A helical protein surface that mixes exposed hydrophobic side chains with lysines and aspartates poses a chemical problem: a binder must cover the nonpolar groups without stranding the neighboring charges away from water. The target here is a PqqD family protein from Mycoplasmatota, possibly a single domain of it, and the binder is a 123-residue nanobody. All structures and effects on binding are computed, and none has been measured.

Target sequence: MKIKSDYVIKSIGEDIVVVPVKDEAVRFNGIISLNKTGQFLFKTLQNYDLEEGDLLKIVLDTYDVDEARAKKDIHTFIKKCQKHGLFN

Starting nanobody: QVQLVESGGGLVQAGGSLRLSCAASGATSSLKDITWFRQAPGKEREFVAAVLLRFNRATYLPSVKGRFTISRDNAKNTVYLQMSSLKPEDTAVYYCGGSRGVFGTEESGIDYWGQGTQVTVSS

Here is the predicted structure of the unmutated complex.
Amino acid sequence: MKIKSDYVIKSIGEDIVVVPVKDEAVRFNGIISLNKTGQFLFKTLQNYDLEEGDLLKIVLDTYDVDEARAKKDIHTFIKKCQKHGLFN
Amino acid sequence: QVQLVESGGGLVQAGGSLRLSCAASGATSSLKDITWFRQAPGKEREFVAAVLLRFNRATYLPSVKGRFTISRDNAKNTVYLQMSSLKPEDTAVYYCGGSRGVFGTEESGIDYWGQGTQVTVSS
Repeated sequence: MKIKSDYVIKSIGEDIVVVPVKDEAVRFNGIISLNKTGQFLFKTLQNYDLEEGDLLKIVLDTYDVDEARAKKDIHTFIKKCQKHGLFN
Repeated sequence: QVQLVESGGGLVQAGGSLRLSCAASGATSSLKDITWFRQAPGKEREFVAAVLLRFNRATYLPSVKGRFTISRDNAKNTVYLQMSSLKPEDTAVYYCGGSRGVFGTEESGIDYWGQGTQVTVSS
């Protein structure tokens, strides 16, 4: 899984959102609001092609979080990205 | 604290090959990725390639993909950039950078920089 380079993270007020840049933006629809974990996962997958298990390892190496919670959060994030067509 | 030292630059004919080295020392366990950037005269520094150290997973600038390859020697804490099929437009100072995050494609995400090594490709 890798996120297309045609999307960026922007701060809008206190929110962090994913927005399209370039000519790929056919419809701008307030796409995805991200928390801190979501921002980390987005940037990681924009740089590297990784699988869900790889992401879990990186999250557990970087943050002091419960493994079961991390698995659930990563799975939810991936489903959002699939739904919105963010993966290459 | 991490120190990065590039080496292996030089003058090479177009179509030739060169291997750059990025030797890391100090608190290297804090690094998540190592990234190569380059800067041609009068241009901004641009991303070339990066490796995510935990999985040895690499990503490349599209124009160098298939010509450049990152590899590693973990015993020496050294990352290599094998450059092949070199073109005059590859002429630049090449820098390695280290990041404590996984933001290696962005200059602002680099926590530690090397001094750079000159690569010159003659036609």

Numbering runs sequentially along each chain, without an antibody scheme. Initially, the binder's CDR2 lies against target Tyr48, Leu50 and the helix spanning Asp54 to Asp61, while CDR3 meets target Phe40, Lys43, Thr44 and Asn47. Each round mutates the current lead, at first this starting design, and is compared with it.

Round 1. In the D33W/V51A/F55T variant, predicted recognition of the target is poorer. The mutations remove CDR1 Asp33's hydrogen bond to target Tyr48, trim the marginal Val51, and shrink Phe55, which covers target Leu50, Asp54, Lys57 and Ile58. The variant cannot be placed reliably, so the cause stays unresolved.

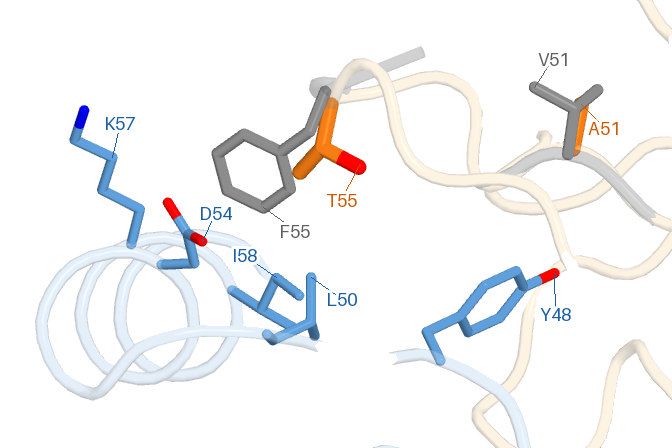
F55T and V51A, laid onto the earlier pose near target Tyr48, Leu50 and Ile58, with old side chains gray, new ones orange and target residues blue. Here and below, any dashes link polar atoms that lie close in one sampled model; the discussion ignores those that don't recur across predictions.

Round 2. Once F103Y is made, the modelled interaction is strengthened, and this variant becomes the lead. Phe103 in CDR3 touches target Phe40 and Lys43, whereas tyrosine keeps only Lys43; target Ile58 also passes from binder Phe55 to Leu52. A hydroxyl may suit the polar surroundings, but the contacts do not explain the gain.

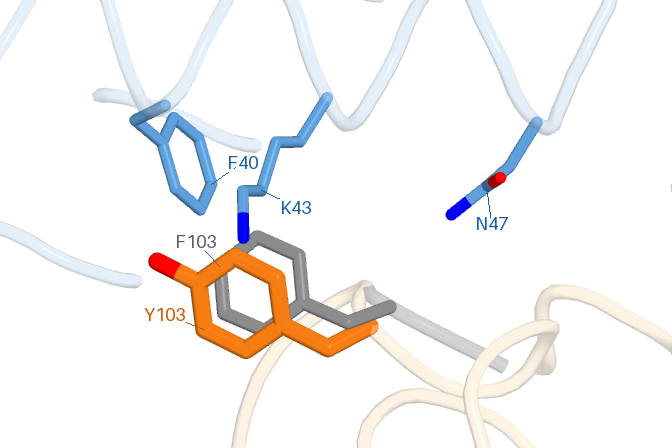
F103Y beside target Phe40, Lys43 and Asn47.

Round 3. With R54K/R57Y installed, the nanobody is expected to be an inferior binder. In the lead, binder Arg54 forms a salt bridge with target Asp61, and binder Arg57 hydrogen-bonds to the target's Asp49 backbone. Lysine keeps the charge with a shorter reach and tyrosine drops it, but no dependable pose shows which matters.

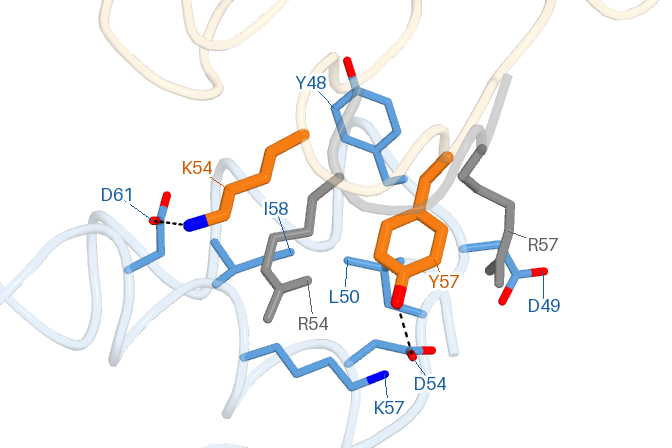
R57Y and R54K near target Asp49, Asp54 and Asp61.

Round 4. In the R54Y/Y103K variant, computed recognition is poorer, and the binding mode is uncertain. Binder position 54 loses its charge pairing with target Asp61, while a lysine replaces the ring resting on target Lys43, plausibly setting like charges together.

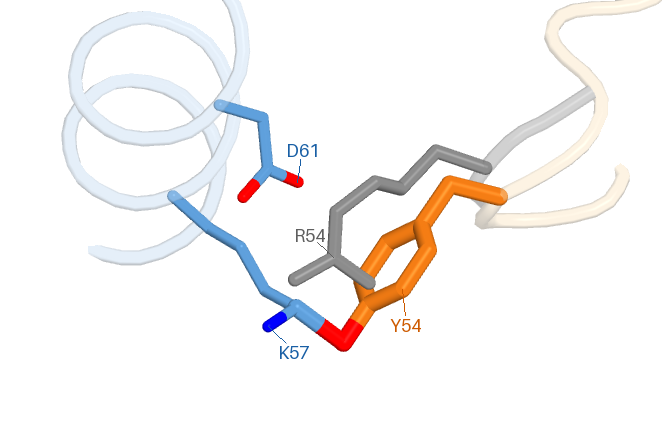
R54Y beside target Lys57 and Asp61.

Round 5. Once F55Y is made, the predicted interaction is undermined. Tyrosine hydrogen-bonds to target Asp61 and the backbone of Lys57 and Ile58, but leaves Leu50 and Asp54, and binder Leu52 and Arg54 each lose a packing contact. The new bonds apparently do not repay the disturbed packing.

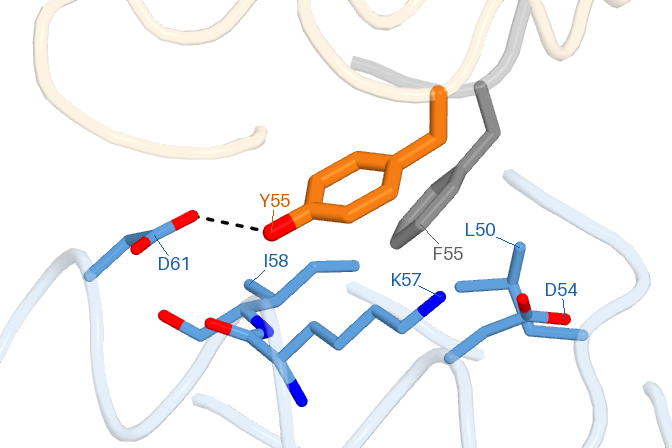
F55Y among target Leu50, Asp54, Lys57, Ile58 and Asp61.

Round 6. With D33Y/Y103D/E106Q installed, the nanobody is predicted to be a far inferior binder. Binder Asp33's bond to target Tyr48 and Tyr103's ring against target Lys43 both go, along with the charge of peripheral Glu106. Aspartate could in principle pair with Lys43, but no credible complex emerges.

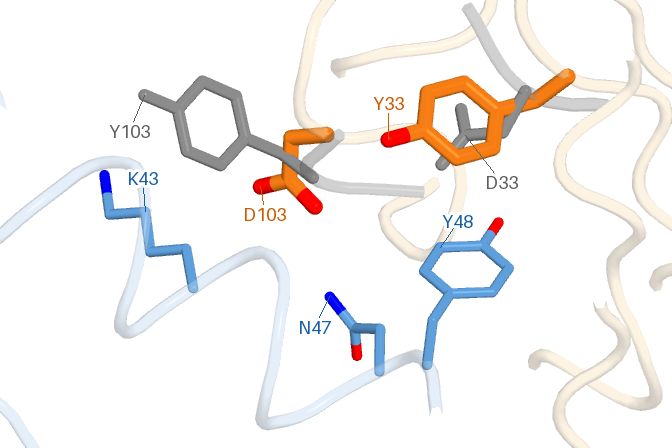
Y103D and D33Y near target Lys43, Asn47 and Tyr48.

Round 7. In the F55Y/T105V variant, modelled recognition is poorer, with no settled pose. Valine resembles CDR3 Thr105 in shape but lacks the hydroxyl for bonding to target Asn47. Since F55Y is unfavorable alone, valine's share is unknown.

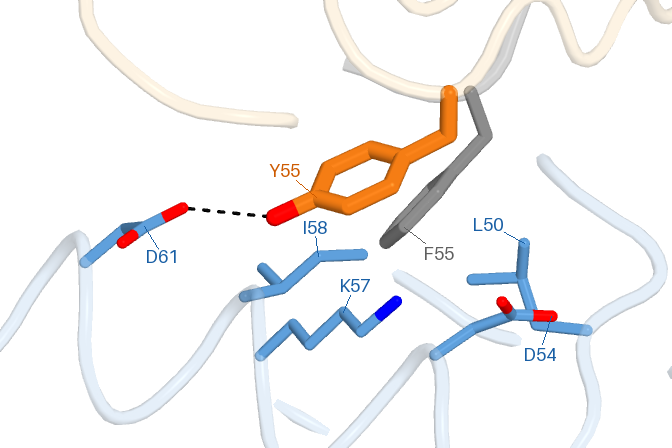
F55Y near target Leu50, Lys57 and Asp61.

Round 8. Once L52Y/F55S/T59Q is made, the computed interaction is severely undermined. Binder Leu52 and Phe55 supply much of CDR2's nonpolar cover over target Tyr48, Leu50 and Ile58, and Thr59 bonds to target Lys2 and the Asn47 backbone. Enlarging two and shrinking one probably spoils the fit, though the new arrangement is undetermined.

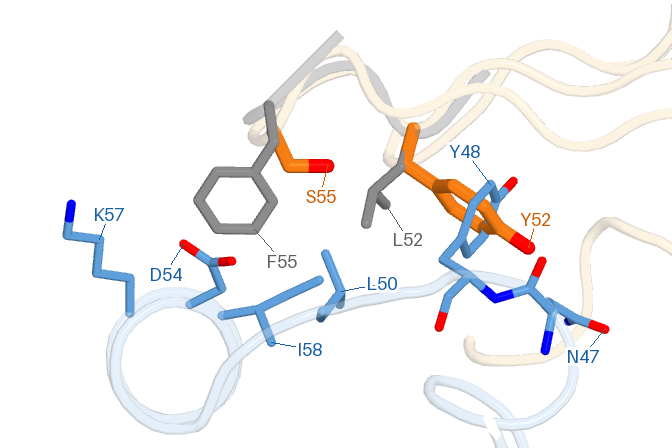
L52Y and F55S, laid onto the earlier pose near target Tyr48, Leu50 and Ile58.

Round 9. With R54L/F55L installed, the nanobody is expected to be a superior binder, and it takes the lead. Both leucines pack against target Lys57 and Ile58. Binder Arg54's salt bridge disappears, but CDR1 Lys32 now pairs with target Asp61. Aliphatic side chains seem to suit this helix face, with the charge satisfied from elsewhere, although neither mutation is tested alone.

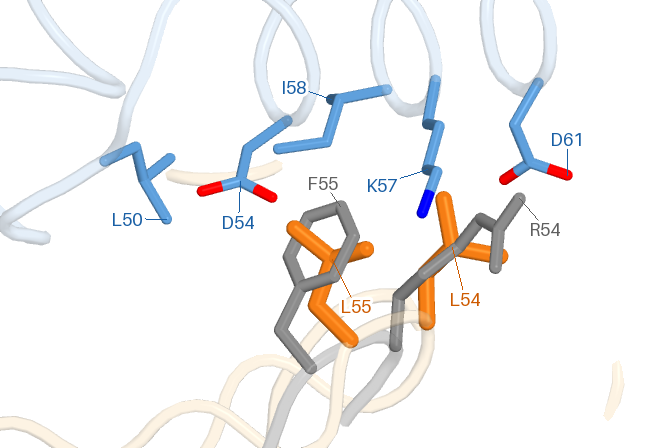
F55L and R54L against target Asp54, Lys57, Ile58 and Asp61.

Round 10. In the L52R/T59K/Y103F variant, predicted recognition is far poorer, and no orientation is trustworthy. Arginine replaces the binder leucine lying on target Tyr48, Leu50 and Ile58, and lysine replaces the threonine bonded to the target's Asn47 backbone. Phe103 is compatible with the starting complex, so the added charges are the likelier culprits.

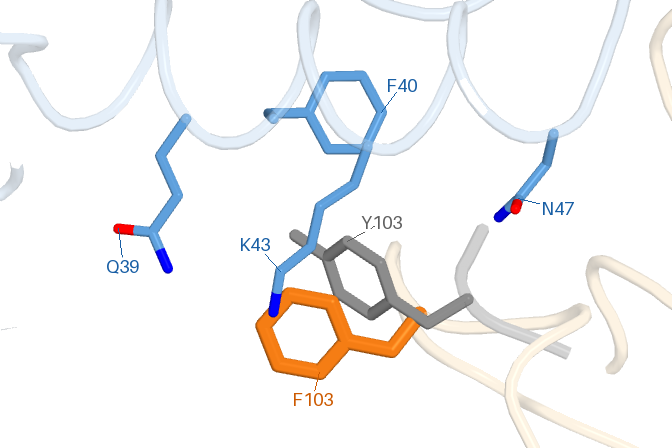
Y103F, laid onto the earlier pose near target Phe40, Lys43 and Asn47.

Round 11. Once K32L/L52E/T59A is made, the modelled interaction is greatly undermined. The binder gives up its salt bridge to target Asp61 and its Thr59 hydroxyl, and again carries a charge at the hydrophobic position 52. All three could hurt, and without a reliable pose none can be singled out.

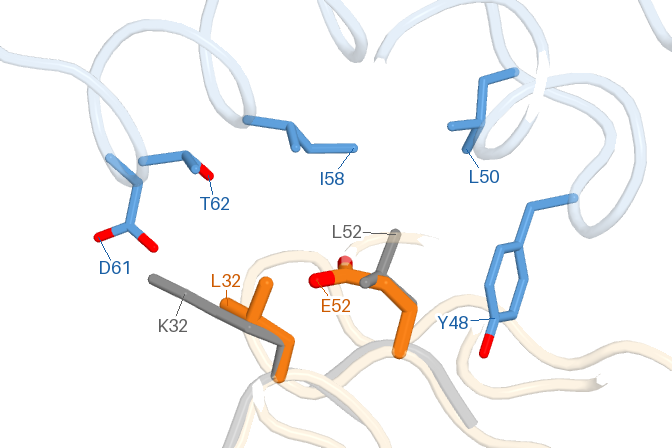
L52E and K32L, laid onto the earlier pose near target Tyr48, Leu50 and Asp61.

Round 12. With G101L/T105E installed, the nanobody is predicted to be a roughly equivalent binder, and the lead is unchanged. Leucine at binder position 101 only grazes target Phe40 and Thr62. Glu105 forms a salt bridge with target Lys2 and holds Asn47 through the backbone, while binder Thr59 loses its bond to Asn47. These exchanges may simply cancel.

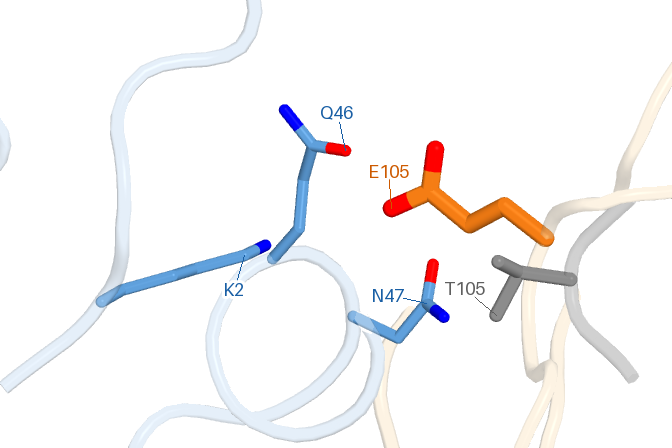
T105E beside target Lys2, Gln46 and Asn47.

Round 13. In the R57K/A58T/G109D variant, computed recognition is better, and all three mutations are carried forward. Binder Lys57 stays on target Leu50 but gives up arginine's bonds to Asp49 and Asp54, and Thr58 brushes target Tyr48. Asp109, replacing a glycine with no steady contact, pairs with target Lys43. That bridge may help, but it is not isolated, and the contacts of binder Val102 and Tyr103 also shift.

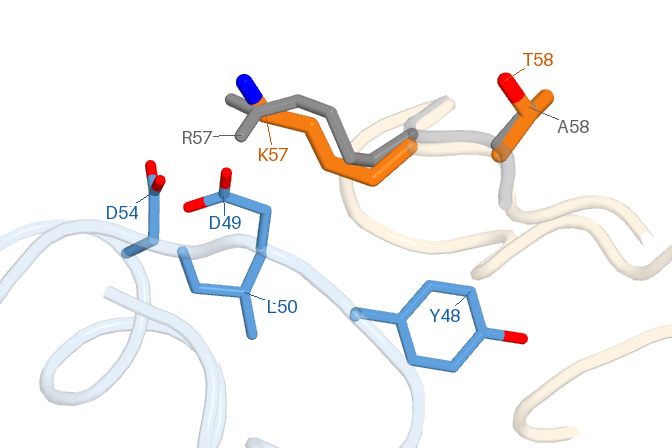
R57K and A58T near target Tyr48, Asp49, Leu50 and Asp54.

Round 14. Once D33A/V102P is made, the predicted interaction is undermined. Binder Val102 only skims target Phe40, whereas proline packs against Phe40, Thr44 and Ile58. Alanine, however, forfeits Asp33's hydrogen bond to target Tyr48, a loss that may outweigh the extra packing.

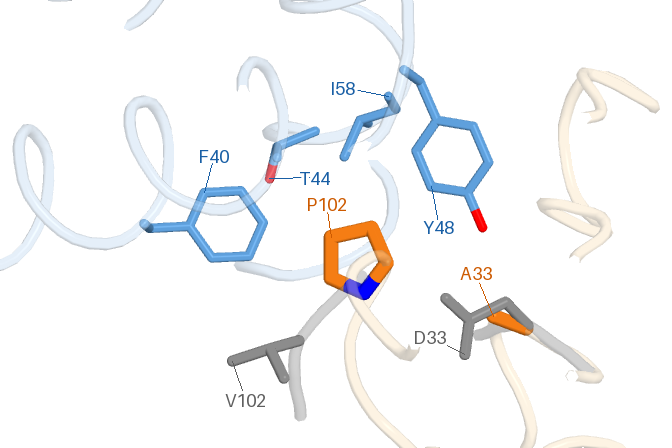
V102P and D33A near target Phe40, Thr44, Tyr48 and Ile58, with the old binder laid onto the new pose.

Round 15. With G101L/V102P installed, the nanobody is expected to be a superior binder, and it becomes the lead. Proline makes the same contacts as in round 14, now with Asp33 retained, and Leu101 settles on target Phe40. Binder Val51 and Leu52 also gain backbone hydrogen bonds to target Tyr48. Neither mutation improves the design in its earlier pairing, so they may cooperate, with proline stiffening the loop, or their earlier partners may have masked a benefit.

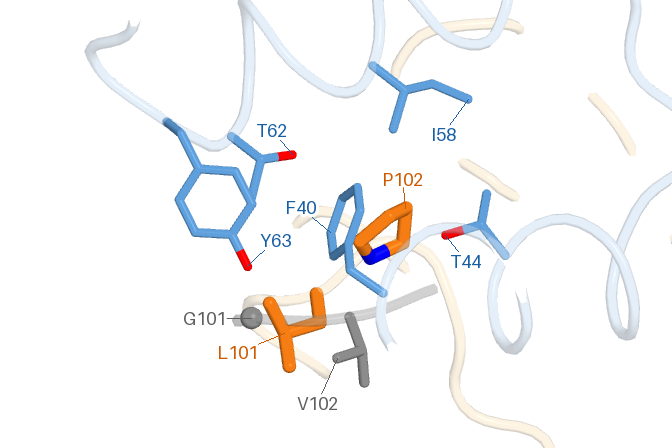
V102P and G101L near target Phe40, Thr44 and Ile58, with the old binder laid onto the new pose.

Round 16. In the R100L/S108N/D109A variant, modelled recognition is essentially intact, and the lead stays. None of the new CDR3 residues contacts the target steadily. Binder Asp109's bridge to target Lys43 and the new CDR2 backbone bonds are lost, while binder Lys32, Leu52 and Leu55 gain packing. The bridge thus appears dispensable here.

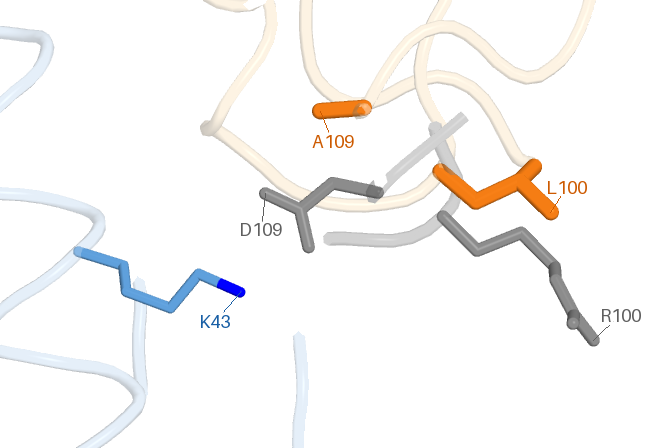
D109A and R100L, with target Lys43.

Round 17. Once T59D/D109L is made, the computed interaction is undermined. Binder Asp59 gains a salt bridge to target Lys2 at the cost of threonine's packing on Tyr48, and Leu109 hardly reaches target Lys43. Binder Pro102 also leaves target Ile58. Given round 16, position 59 is the likelier cause, though leucine at 109 may contribute.

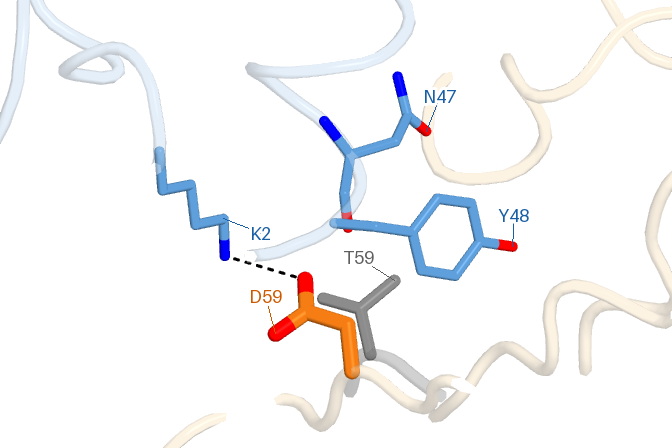
T59D beside target Lys2, Asn47 and Tyr48.

Round 18. With K32R/D33Y/R100S installed, the nanobody is predicted to be an inferior binder. Binder Arg32 reproduces lysine's bonds to target Asp61, and Ser100 sheds only a faint contact with target Thr62. Tyr33 packs on target Tyr48 in place of aspartate's hydrogen bond, and the CDR2 backbone bonds to Tyr48 vanish too, which points toward position 33.

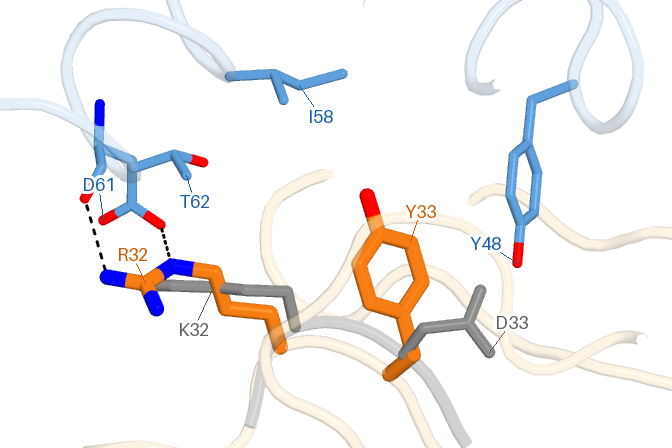
K32R and D33Y near target Tyr48, Asp61 and Thr62.

Round 19. In the T59N/L101F/Y103G variant, predicted recognition is poorer. Binder Asn59 bonds to the target's Asn47 backbone, but Phe101 leaves target Phe40. Glycine removes the ring that by now spans target Phe40, Lys43, Thr44 and Asn47, and binder Gly104 and Thr105 lose their backbone bonds to Asn47. Lost CDR3 packing is the probable cost.

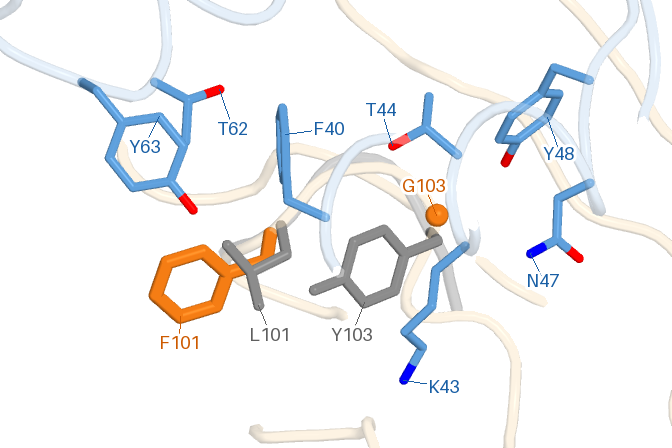
Y103G and L101F near target Phe40, Lys43, Thr44 and Asn47.

The best design overall is the round 15 lead, carrying R54L/F55L/R57K/A58T/G101L/V102P/F103Y/G109D. It is predicted to bind far better than the starting nanobody, and its interface is modelled with confidence.

Final nanobody: QVQLVESGGGLVQAGGSLRLSCAASGATSSLKDITWFRQAPGKEREFVAAVLLLLNKTTYLPSVKGRFTISRDNAKNTVYLQMSSLKPEDTAVYYCGGSRLPYGTEESDIDYWGQGTQVTVSS

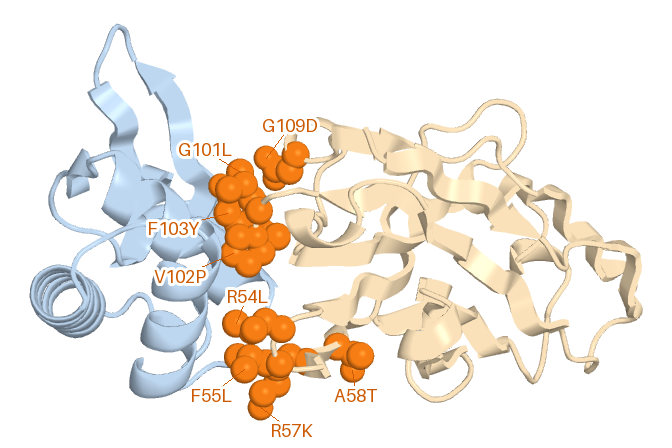
The final complex, with the target pale blue, the binder pale orange and side chains that differ from the start as orange spheres.

The predictions favor compact nonpolar cover of the target's two helices: leucines at binder positions 52, 54 and 55 around target Ile58, and Leu101, Pro102 and Tyr103 around target Phe40. They also favor polar anchors alongside, with binder Asp33 bonded to target Tyr48, a positive side chain at 32 facing target Asp61, Thr59 resting on Tyr48, and the CDR3 backbone at 104 and 105 holding target Asn47. Binder positions 100, 108 and 109 appear more permissive.

The predictions disfavor tyrosine at binder position 55 and, on the weaker evidence of combined mutations, charge or bulk at 52, loss of the ring at 103, and replacement of Asp33 or Thr59. Extra hydrogen bonds or salt bridges that displace existing packing are not expected to improve binding.